User: I have two sequences and want to learn what makes one bind the other better.
The target: MKRASLILAALLCATPQTVLSGESGRFLPRVVAESETHRESLSALVKGRRDIPIWVRSMISRDTYVALASEAIEVDGKPMELFRACEPRNCPVSEIRVLFSPDGKRAVMMSRDVDRGVTLLGDPSPAERVRLEE
The starting binder, a minibinder of 91 residues: NFSIDLKLGYSKKAKTWYVNVEIDLDEDGPDYEEKVKKILKVAKEHKDLGAELAEGIKIMFQFNGLKDEKDIKEALEAAKKIIDSLIKELQ

In silico complex, binder last:
Amino acid sequence: MKRASLILAALLCATPQTVLSGESGRFLPRVVAESETHRESLSALVKGRRDIPIWVRSMISRDTYVALASEAIEVDGKPMELFRACEPRNCPVSEIRVLFSPDGKRAVMMSRDVDRGVTLLGDPSPAERVRLEE
Amino acid sequence: NFSIDLKLGYSKKAKTWYVNVEIDLDEDGPDYEEKVKKILKVAKEHKDLGAELAEGIKIMFQFNGLKDEKDIKEALEAAKKIIDSLIKELQ
């Protein structure tokens, strides 16, 4: 475990980090920190938007929001990863759903907030919209 | 090592209560990834108790949308089961 773990950890770090596509059980703040592509796609969705809550608009720079473990899903026969997050202490009334393509280049989002209503970002397809609004 | 905190709070925005089982792990510890896997195992074992596994500042099990004393009591009883499992798994 001790010395053998160091050797195994080096191998695991090199191998698991290269197989990002189709993963599940991940938390959005960590994915944003580790993947420039996911970070850029998410930033492009939320940056400068006045029609979403502040905690959503600032989530690239402030990672204290509550994140649920992601789900691997299929939309129109294509693999996607569904992330859920919510406002700390206010999860029932302020939440988002984000769908990413496996490479992180396509991102679509739904923001639902009791004060601002529902906002769709990134021009989701009809099928994507169904999974975002569940 | 680790610590577990049980918190009860009220959301004025949602007009409901919440119960959190918060787990404080050493993110720099050599056992961090192993302990996260054990927490995921506990979440799977207790998926029917109404909690959601989440990560904010800490990893936590959340019971949201609690409307009254009955809901809070049920959440606290479920939280105790989760805490007992966490202690067993993380020791």
What is the target, and where does the binder sit on it?

Expert: The target is Ivy, an inhibitor of lysozyme, from unclassified Ciceribacter; the sequence may be one domain of it. The structures and the binding outcomes discussed here all come from a structure prediction model, not from measurements.

The site combines a strand, V66 to L68, with loops around F27, T64-Y65 and E87 to V93, plus a patch near D113-D115. It mixes greasy surface with both charges: R30, R84 and R89 are basic, while E87, D113 and D115 are acidic.

In the starting model, the binder's S11 hydrogen-bonds to N90 and to the backbone of R89. Its K13 forms salt bridges with the target's E87 and D113. A14 and N64 rest against P92, and Y18 lies against R89. On the binder's third strand, E52 pairs with R84 and touches L68, while E55 contacts F27 and makes a backbone-to-backbone hydrogen bond with A67.

User: Start with helix 2. What does the replacement E77->A do?

Expert: It is predicted to be tolerated, with affinity about unchanged. E77 has no steady contact with the target, and neither does A77. Removing a charge here probably matters little because no target residue depends on it. The parent sequence stays as it was.

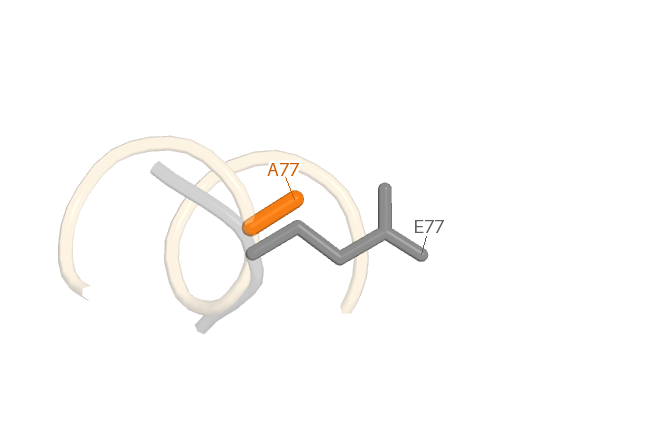
E77->A on the binder, with the old side chain in gray and the new one in orange; target residues would be blue, but none is close enough to be drawn. In every panel, a dashed line is a polar contact in that particular model; a bond that most other predictions lack is treated as absent in the text.

User: The next step is T16->K, on strand 2. How does the lysine fare?

Expert: The replacement is predicted to bind more weakly than the parent sequence, so T16 stays. The threonine only grazes the target's P92, and the lysine keeps no steady contact at all. A likely reason is that the longer, charged side chain finds no acidic partner here to repay the lost touch.

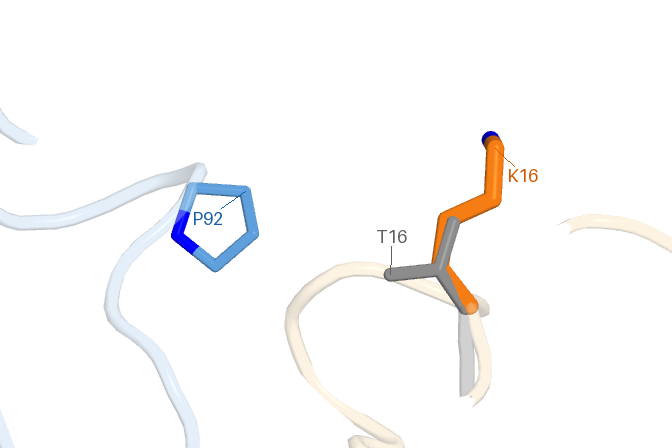
T16->K on the binder, beside the target's P92.

User: Now two replacements together: Y18->D on strand 2 and N64->D in a loop. What happens?

Expert: Predicted affinity barely moves, and the pair is not carried forward. Y18 lies against the target's R89; D18 still touches it and adds a salt bridge. D64 keeps N64's contact with P92. Elsewhere, S11 now packs against R89 and K13 also pairs with D115. Opposite charges explain the new D18-R89 bridge, but the extra contacts bring no clear predicted gain, and the pair cannot show what each replacement does alone.

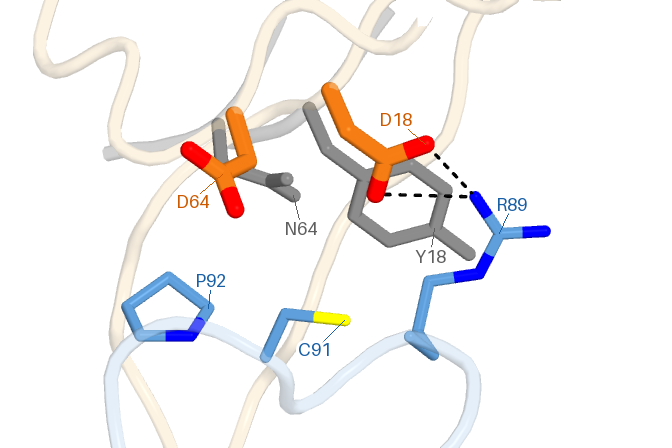
Y18->D and N64->D on the binder, with the target's R89, C91 and P92.

User: What about E34->D on helix 1, which shortens an acidic side chain?

Expert: Shortening it is predicted to be neutral, and the parent sequence is kept. Neither E34 nor D34 holds a steady contact with the target. The negative charge is also preserved, so the small effect is plausibly a matter of a mild change away from the working surface.

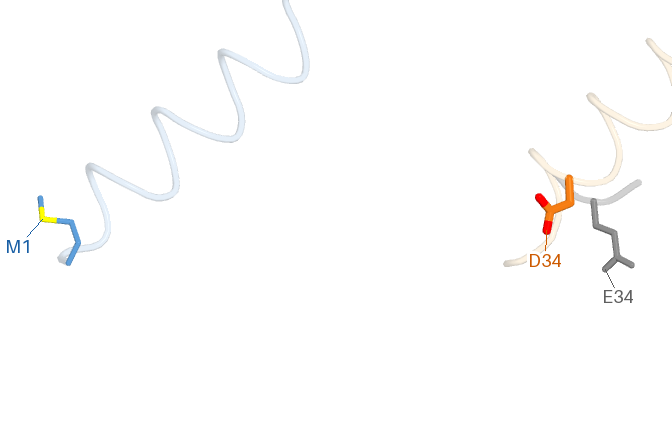
E34->D on the binder, with the target's M1 nearby.

User: Next come A14->T and G56->L, both in loops. Does the pair help?

Expert: It is predicted to be badly damaging, and both replacements are dropped. In the parent sequence, A14 sits against the target's P92 and V93, while G56 brushes T64, Y65 and V66. With both changed, the model no longer settles on a dependable placement for the binder, so the new side chains' contacts cannot be read. One or both may fit poorly, but this step cannot say which.

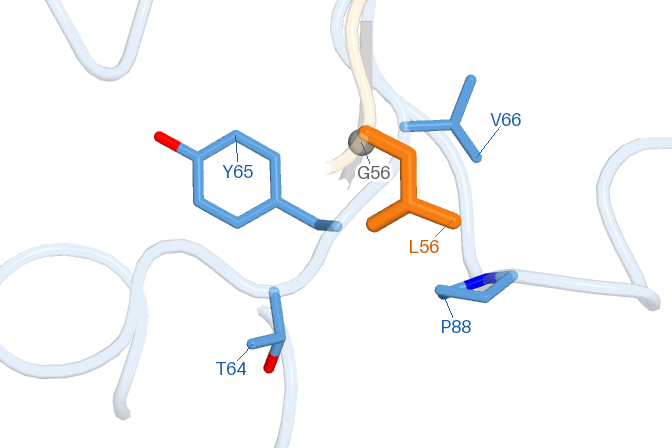
G56->L, one of the two replacements in this step, with the target's T64, Y65, V66 and P88.

User: Another pair: A14->E again touches that loop, and Q62->E falls on strand 4. What is the outcome?

Expert: Predicted affinity falls heavily, and the parent sequence is unchanged. A14 normally rests on P92 and V93, and Q62 lightly touches V66 and C91. Once more the binder's placement becomes unreliable. Putting two negative charges beside largely nonpolar target residues is a plausible cause, though the blame cannot be divided between them.

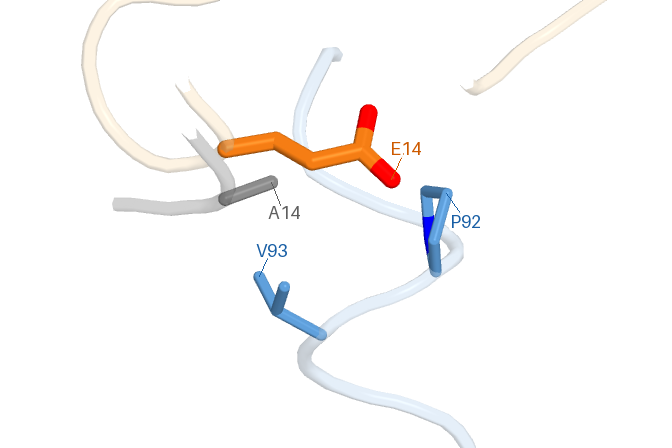
A14->E, one of the two replacements in this step, near the target's P92 and V93.

User: Stay at position 62, but try Q62->M alone. What does methionine do there?

Expert: It is predicted to be advantageous, and Q62->M joins the parent sequence. The glutamine made only light contact with the target's V66 and C91, whereas M62 packs firmly against both. A nonpolar, flexible side chain probably suits this greasy spot better than a polar one. Because this is a single replacement, the predicted gain belongs to it.

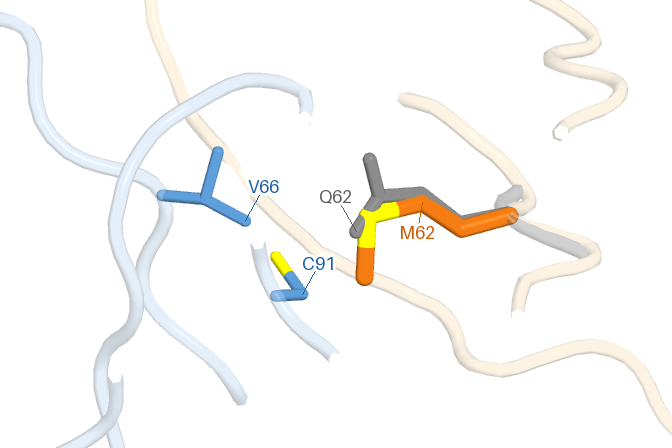
Q62->M on the binder, against the target's V66 and C91.

User: With M62 in place, how does G56->L do by itself?

Expert: It is predicted to bind more weakly, so G56 remains. That is surprising from the contacts alone: L56 packs against T64, Y65, V66 and P88, where glycine only brushed the first three. L53 also gains a backbone-to-backbone hydrogen bond with A69, and M62 reaches L68. The contacts do not explain the loss; more of them need not mean a better predicted binder.

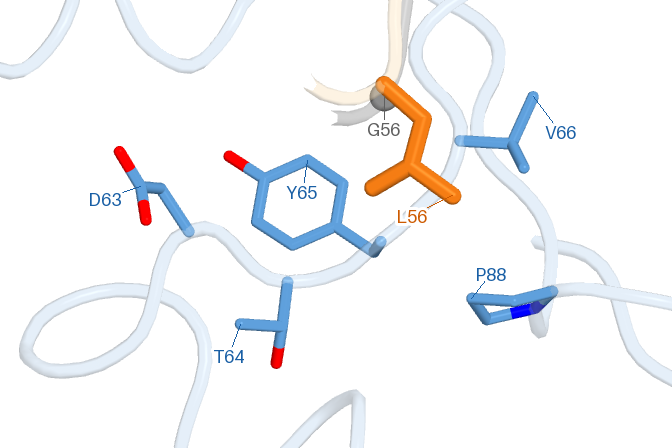
G56->L on the binder, with the target's D63, T64, Y65, V66 and P88.

User: Then two replacements on strand 3, E52->K and A54->E. What do they do to the interface?

Expert: Together they are predicted to weaken binding, and neither is kept. E52 pairs with the target's R84 and touches L68; K52 packs on V66 instead. A54's light contacts with F27, V66, A67 and L68 disappear in E54. The whole binder also shifts: A51 and L53 pick up contacts with F27, A67 and R30, while E55 loses F27 and its R30 salt bridge, and Y32 loses a hydrogen bond to R30. Swapping a negative charge for a positive one opposite R84 is a likely problem, but A54->E may contribute too.

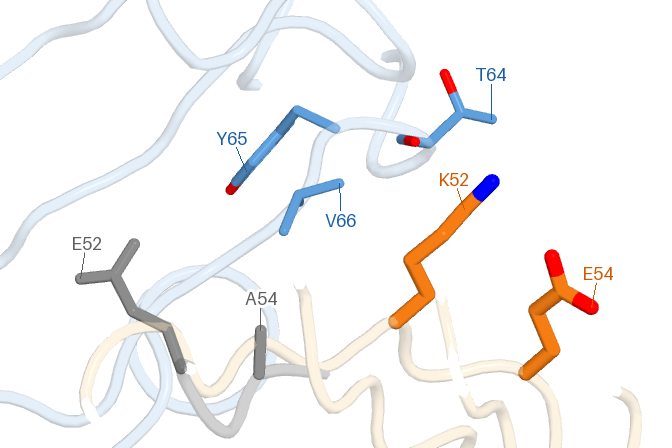
E52->K and A54->E, with the old binder laid onto the new pose, near the target's T64, Y65 and V66.

User: On helix 1, V36->M and L40->Q are made together. Do they matter?

Expert: The pair is predicted to raise affinity, and both replacements enter the parent sequence alongside Q62->M. Neither position has a steady target contact before or after, so the interface offers no explanation. Any benefit would have to be indirect, and the step does not reveal whether one replacement or both supply it.

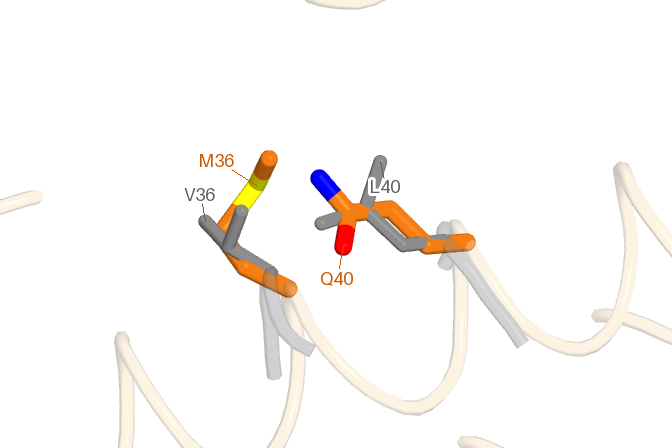
V36->M and L40->Q on the binder, with no target residue close enough to be drawn.

User: Next, E55->Y on strand 3 comes with A79->G on helix 2. What is the result?

Expert: Predicted affinity is about level with the parent sequence, which stays put. E55 contacts F27, forms a salt bridge with R30 and bonds to A67 through its backbone. Y55 gives up the salt bridge but keeps F27 and the backbone bond, and adds P29. Meanwhile the binder's E33 pairs with R30, and M60 packs on V66. These gains may offset the lost charge pair. Position 79 has no steady contact either way.

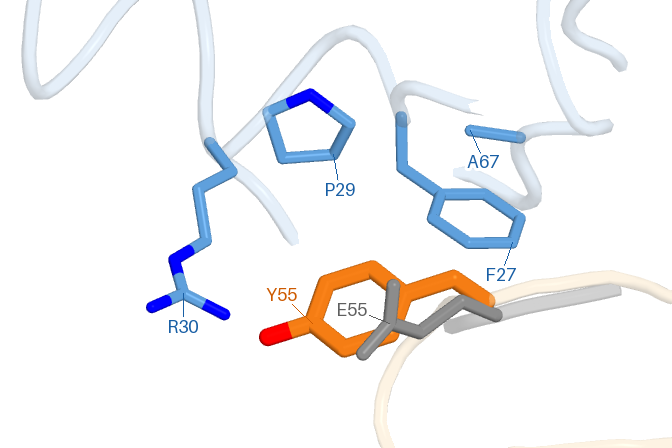
E55->Y, one of the two replacements in this step, with the target's F27, P29, R30 and A67.

User: What if a loop glutamate is neutralized, with E27->Q?

Expert: The model expects no real change, so E27 is retained. Neither side chain makes a steady contact with the target. The target's R30 is nearby, but in the parent model E27 does not pair with it, so removing the charge probably costs little.

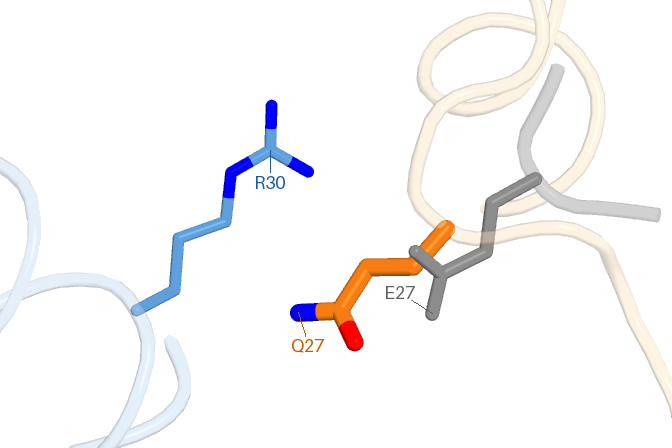
E27->Q on the binder, with the target's R30 nearby.

User: Y32->L on helix 1 also sits near R30. Does losing the tyrosine hurt?

Expert: It is predicted to be tolerated, without being carried forward. Y32 only grazes the target's R30, and L32 has no steady contact. The original touch was probably too slight for its loss to count for much.

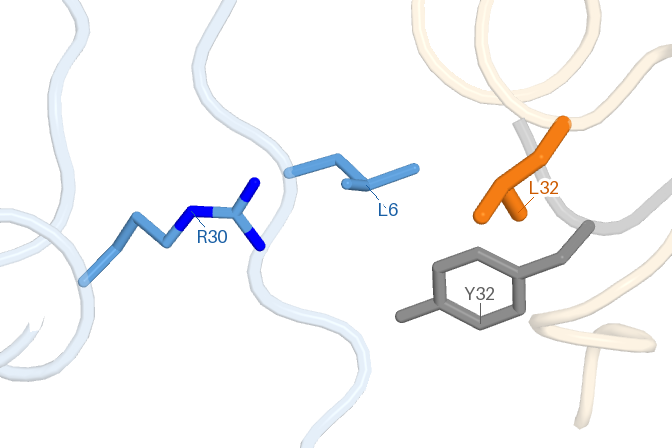
Y32->L on the binder, with the target's L6 and R30.

User: L53->I on strand 3 changes only the shape of a greasy side chain. Is that harmless?

Expert: No, it is predicted to bind more weakly, and L53 stays. Yet L53 lightly touches the target's L68, and I53 lightly touches both L68 and A69. Size and polarity hardly change, and the contacts do not account for the loss.

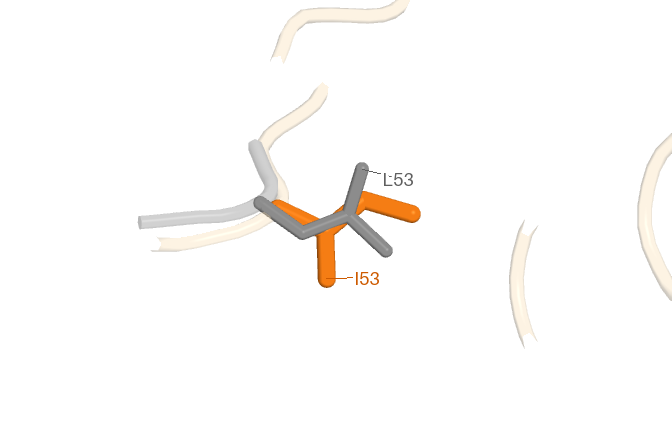
L53->I on the binder, with no target residue close enough to be drawn.

User: And F61->L on strand 4, next to M62?

Expert: Predicted affinity holds about steady, and the parent sequence keeps F61. Neither the phenylalanine nor the leucine has a steady target contact. Both are nonpolar, which may be enough at a position that does not itself engage the target.

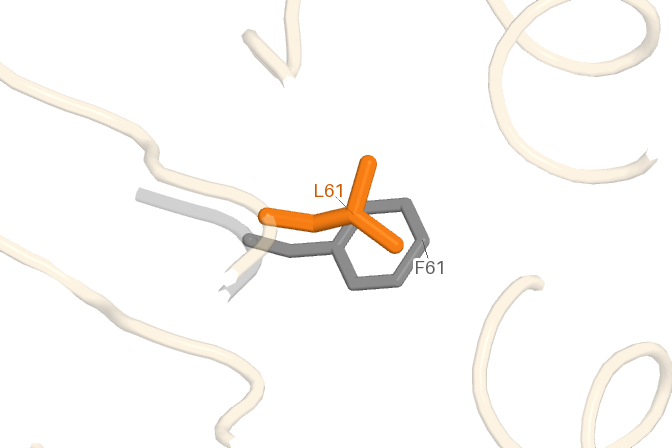
F61->L on the binder, with no target residue close enough to be drawn.

User: G56->L returns, now paired with K7->V on strand 1. How does that turn out?

Expert: The pair is predicted to weaken binding, and it is set aside. L56 again packs on T64, Y65, V66 and P88; E27 gains a salt bridge with R30, and M60 packs on V66. Position 7 has no steady contact before or after. As with G56->L alone, added contacts accompany a predicted loss that they do not explain.

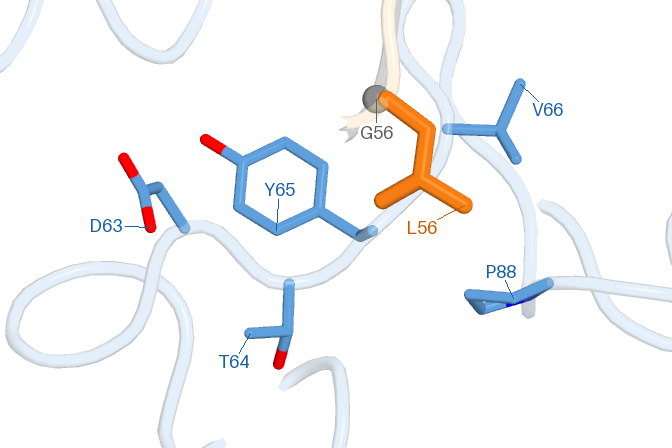
G56->L, one of the two replacements in this step, with the target's D63, T64, Y65, V66 and P88.

User: Position 14 comes up again with A14->V, together with E55->N. What now?

Expert: This pair is predicted to be tolerated, though the parent sequence is not replaced. A14 packs on V93; V14 covers N90, P92 and V93. N55 loses the salt bridge with R30 but keeps F27 and the backbone bond to A67. E33 takes up a salt bridge with R30, and I57 packs on Y65 and bonds to its backbone. Valine's nonpolar character plausibly suits the P92-V93 surface, while the other new contacts may compensate for E55.

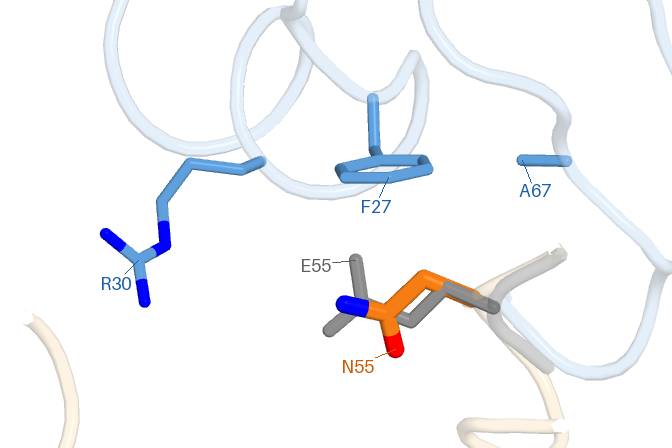
E55->N, one of the two replacements in this step, with the target's F27, R30 and A67.

User: Last, Y18->A removes the side chain lying against R89. Is it missed?

Expert: Apparently not: predicted affinity stays about the same, and Y18 is kept. A18 has no steady contact, so the packing on the target's R89 is gone. K13 adds a salt bridge with D115 and M60 packs on V66, which may make up for it.

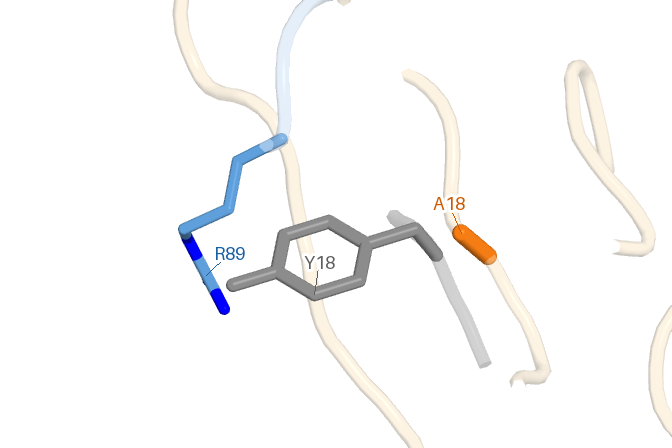
Y18->A on the binder, with the target's R89.

User: Which sequence comes out best overall?

Expert: The best is the starting design with Q62->M, V36->M and L40->Q, predicted to bind far more tightly than the start.
Final binder: NFSIDLKLGYSKKAKTWYVNVEIDLDEDGPDYEEKMKKIQKVAKEHKDLGAELAEGIKIMFMFNGLKDEKDIKEALEAAKKIIDSLIKELQ

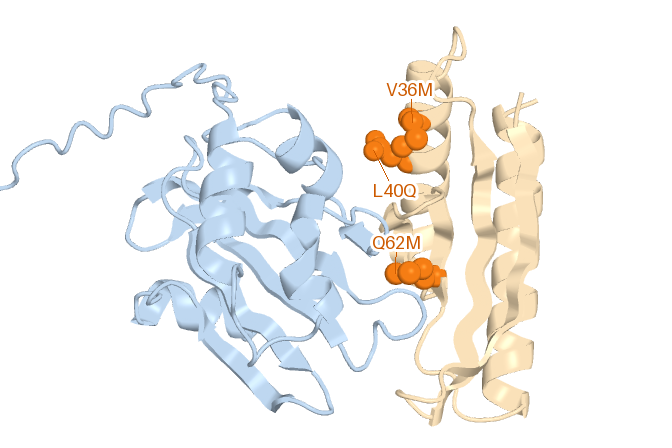
The whole final complex, with the target in pale blue, the binder in pale orange, and the side chains that differ from the start as orange spheres.

User: So what does this target want from a binder?

Expert: The predictions favor a nonpolar side chain at position 62, where methionine packs on V66 and C91. At position 14 they favor something small or nonpolar against P92 and V93: alanine works and valine is tolerated, while threonine and glutamate each appear only in pairs that fail badly.

Charge should match the surface. K13 faces the acidic E87 and D113, and S11 bonds with N90 and the R89 backbone; neither was replaced, so their importance is inferred from contacts alone. An acidic residue at 52 suits R84, and lysine there looks risky, though it was tested only alongside A54->E.

Positions 18 and 55 are more forgiving. Aspartate or alanine at 18, and tyrosine or asparagine at 55, leave predicted affinity about level, some of them in pairs. N64 touches P92, and aspartate is tolerated there in a pair.

The predictions advise against leucine at G56, isoleucine at L53 and lysine at T16. They also caution against judging a replacement by its contacts alone: leucine at 56 gains contacts yet is predicted to lose affinity, while the helix 1 pair, V36->M and L40->Q, is predicted to help without touching the target.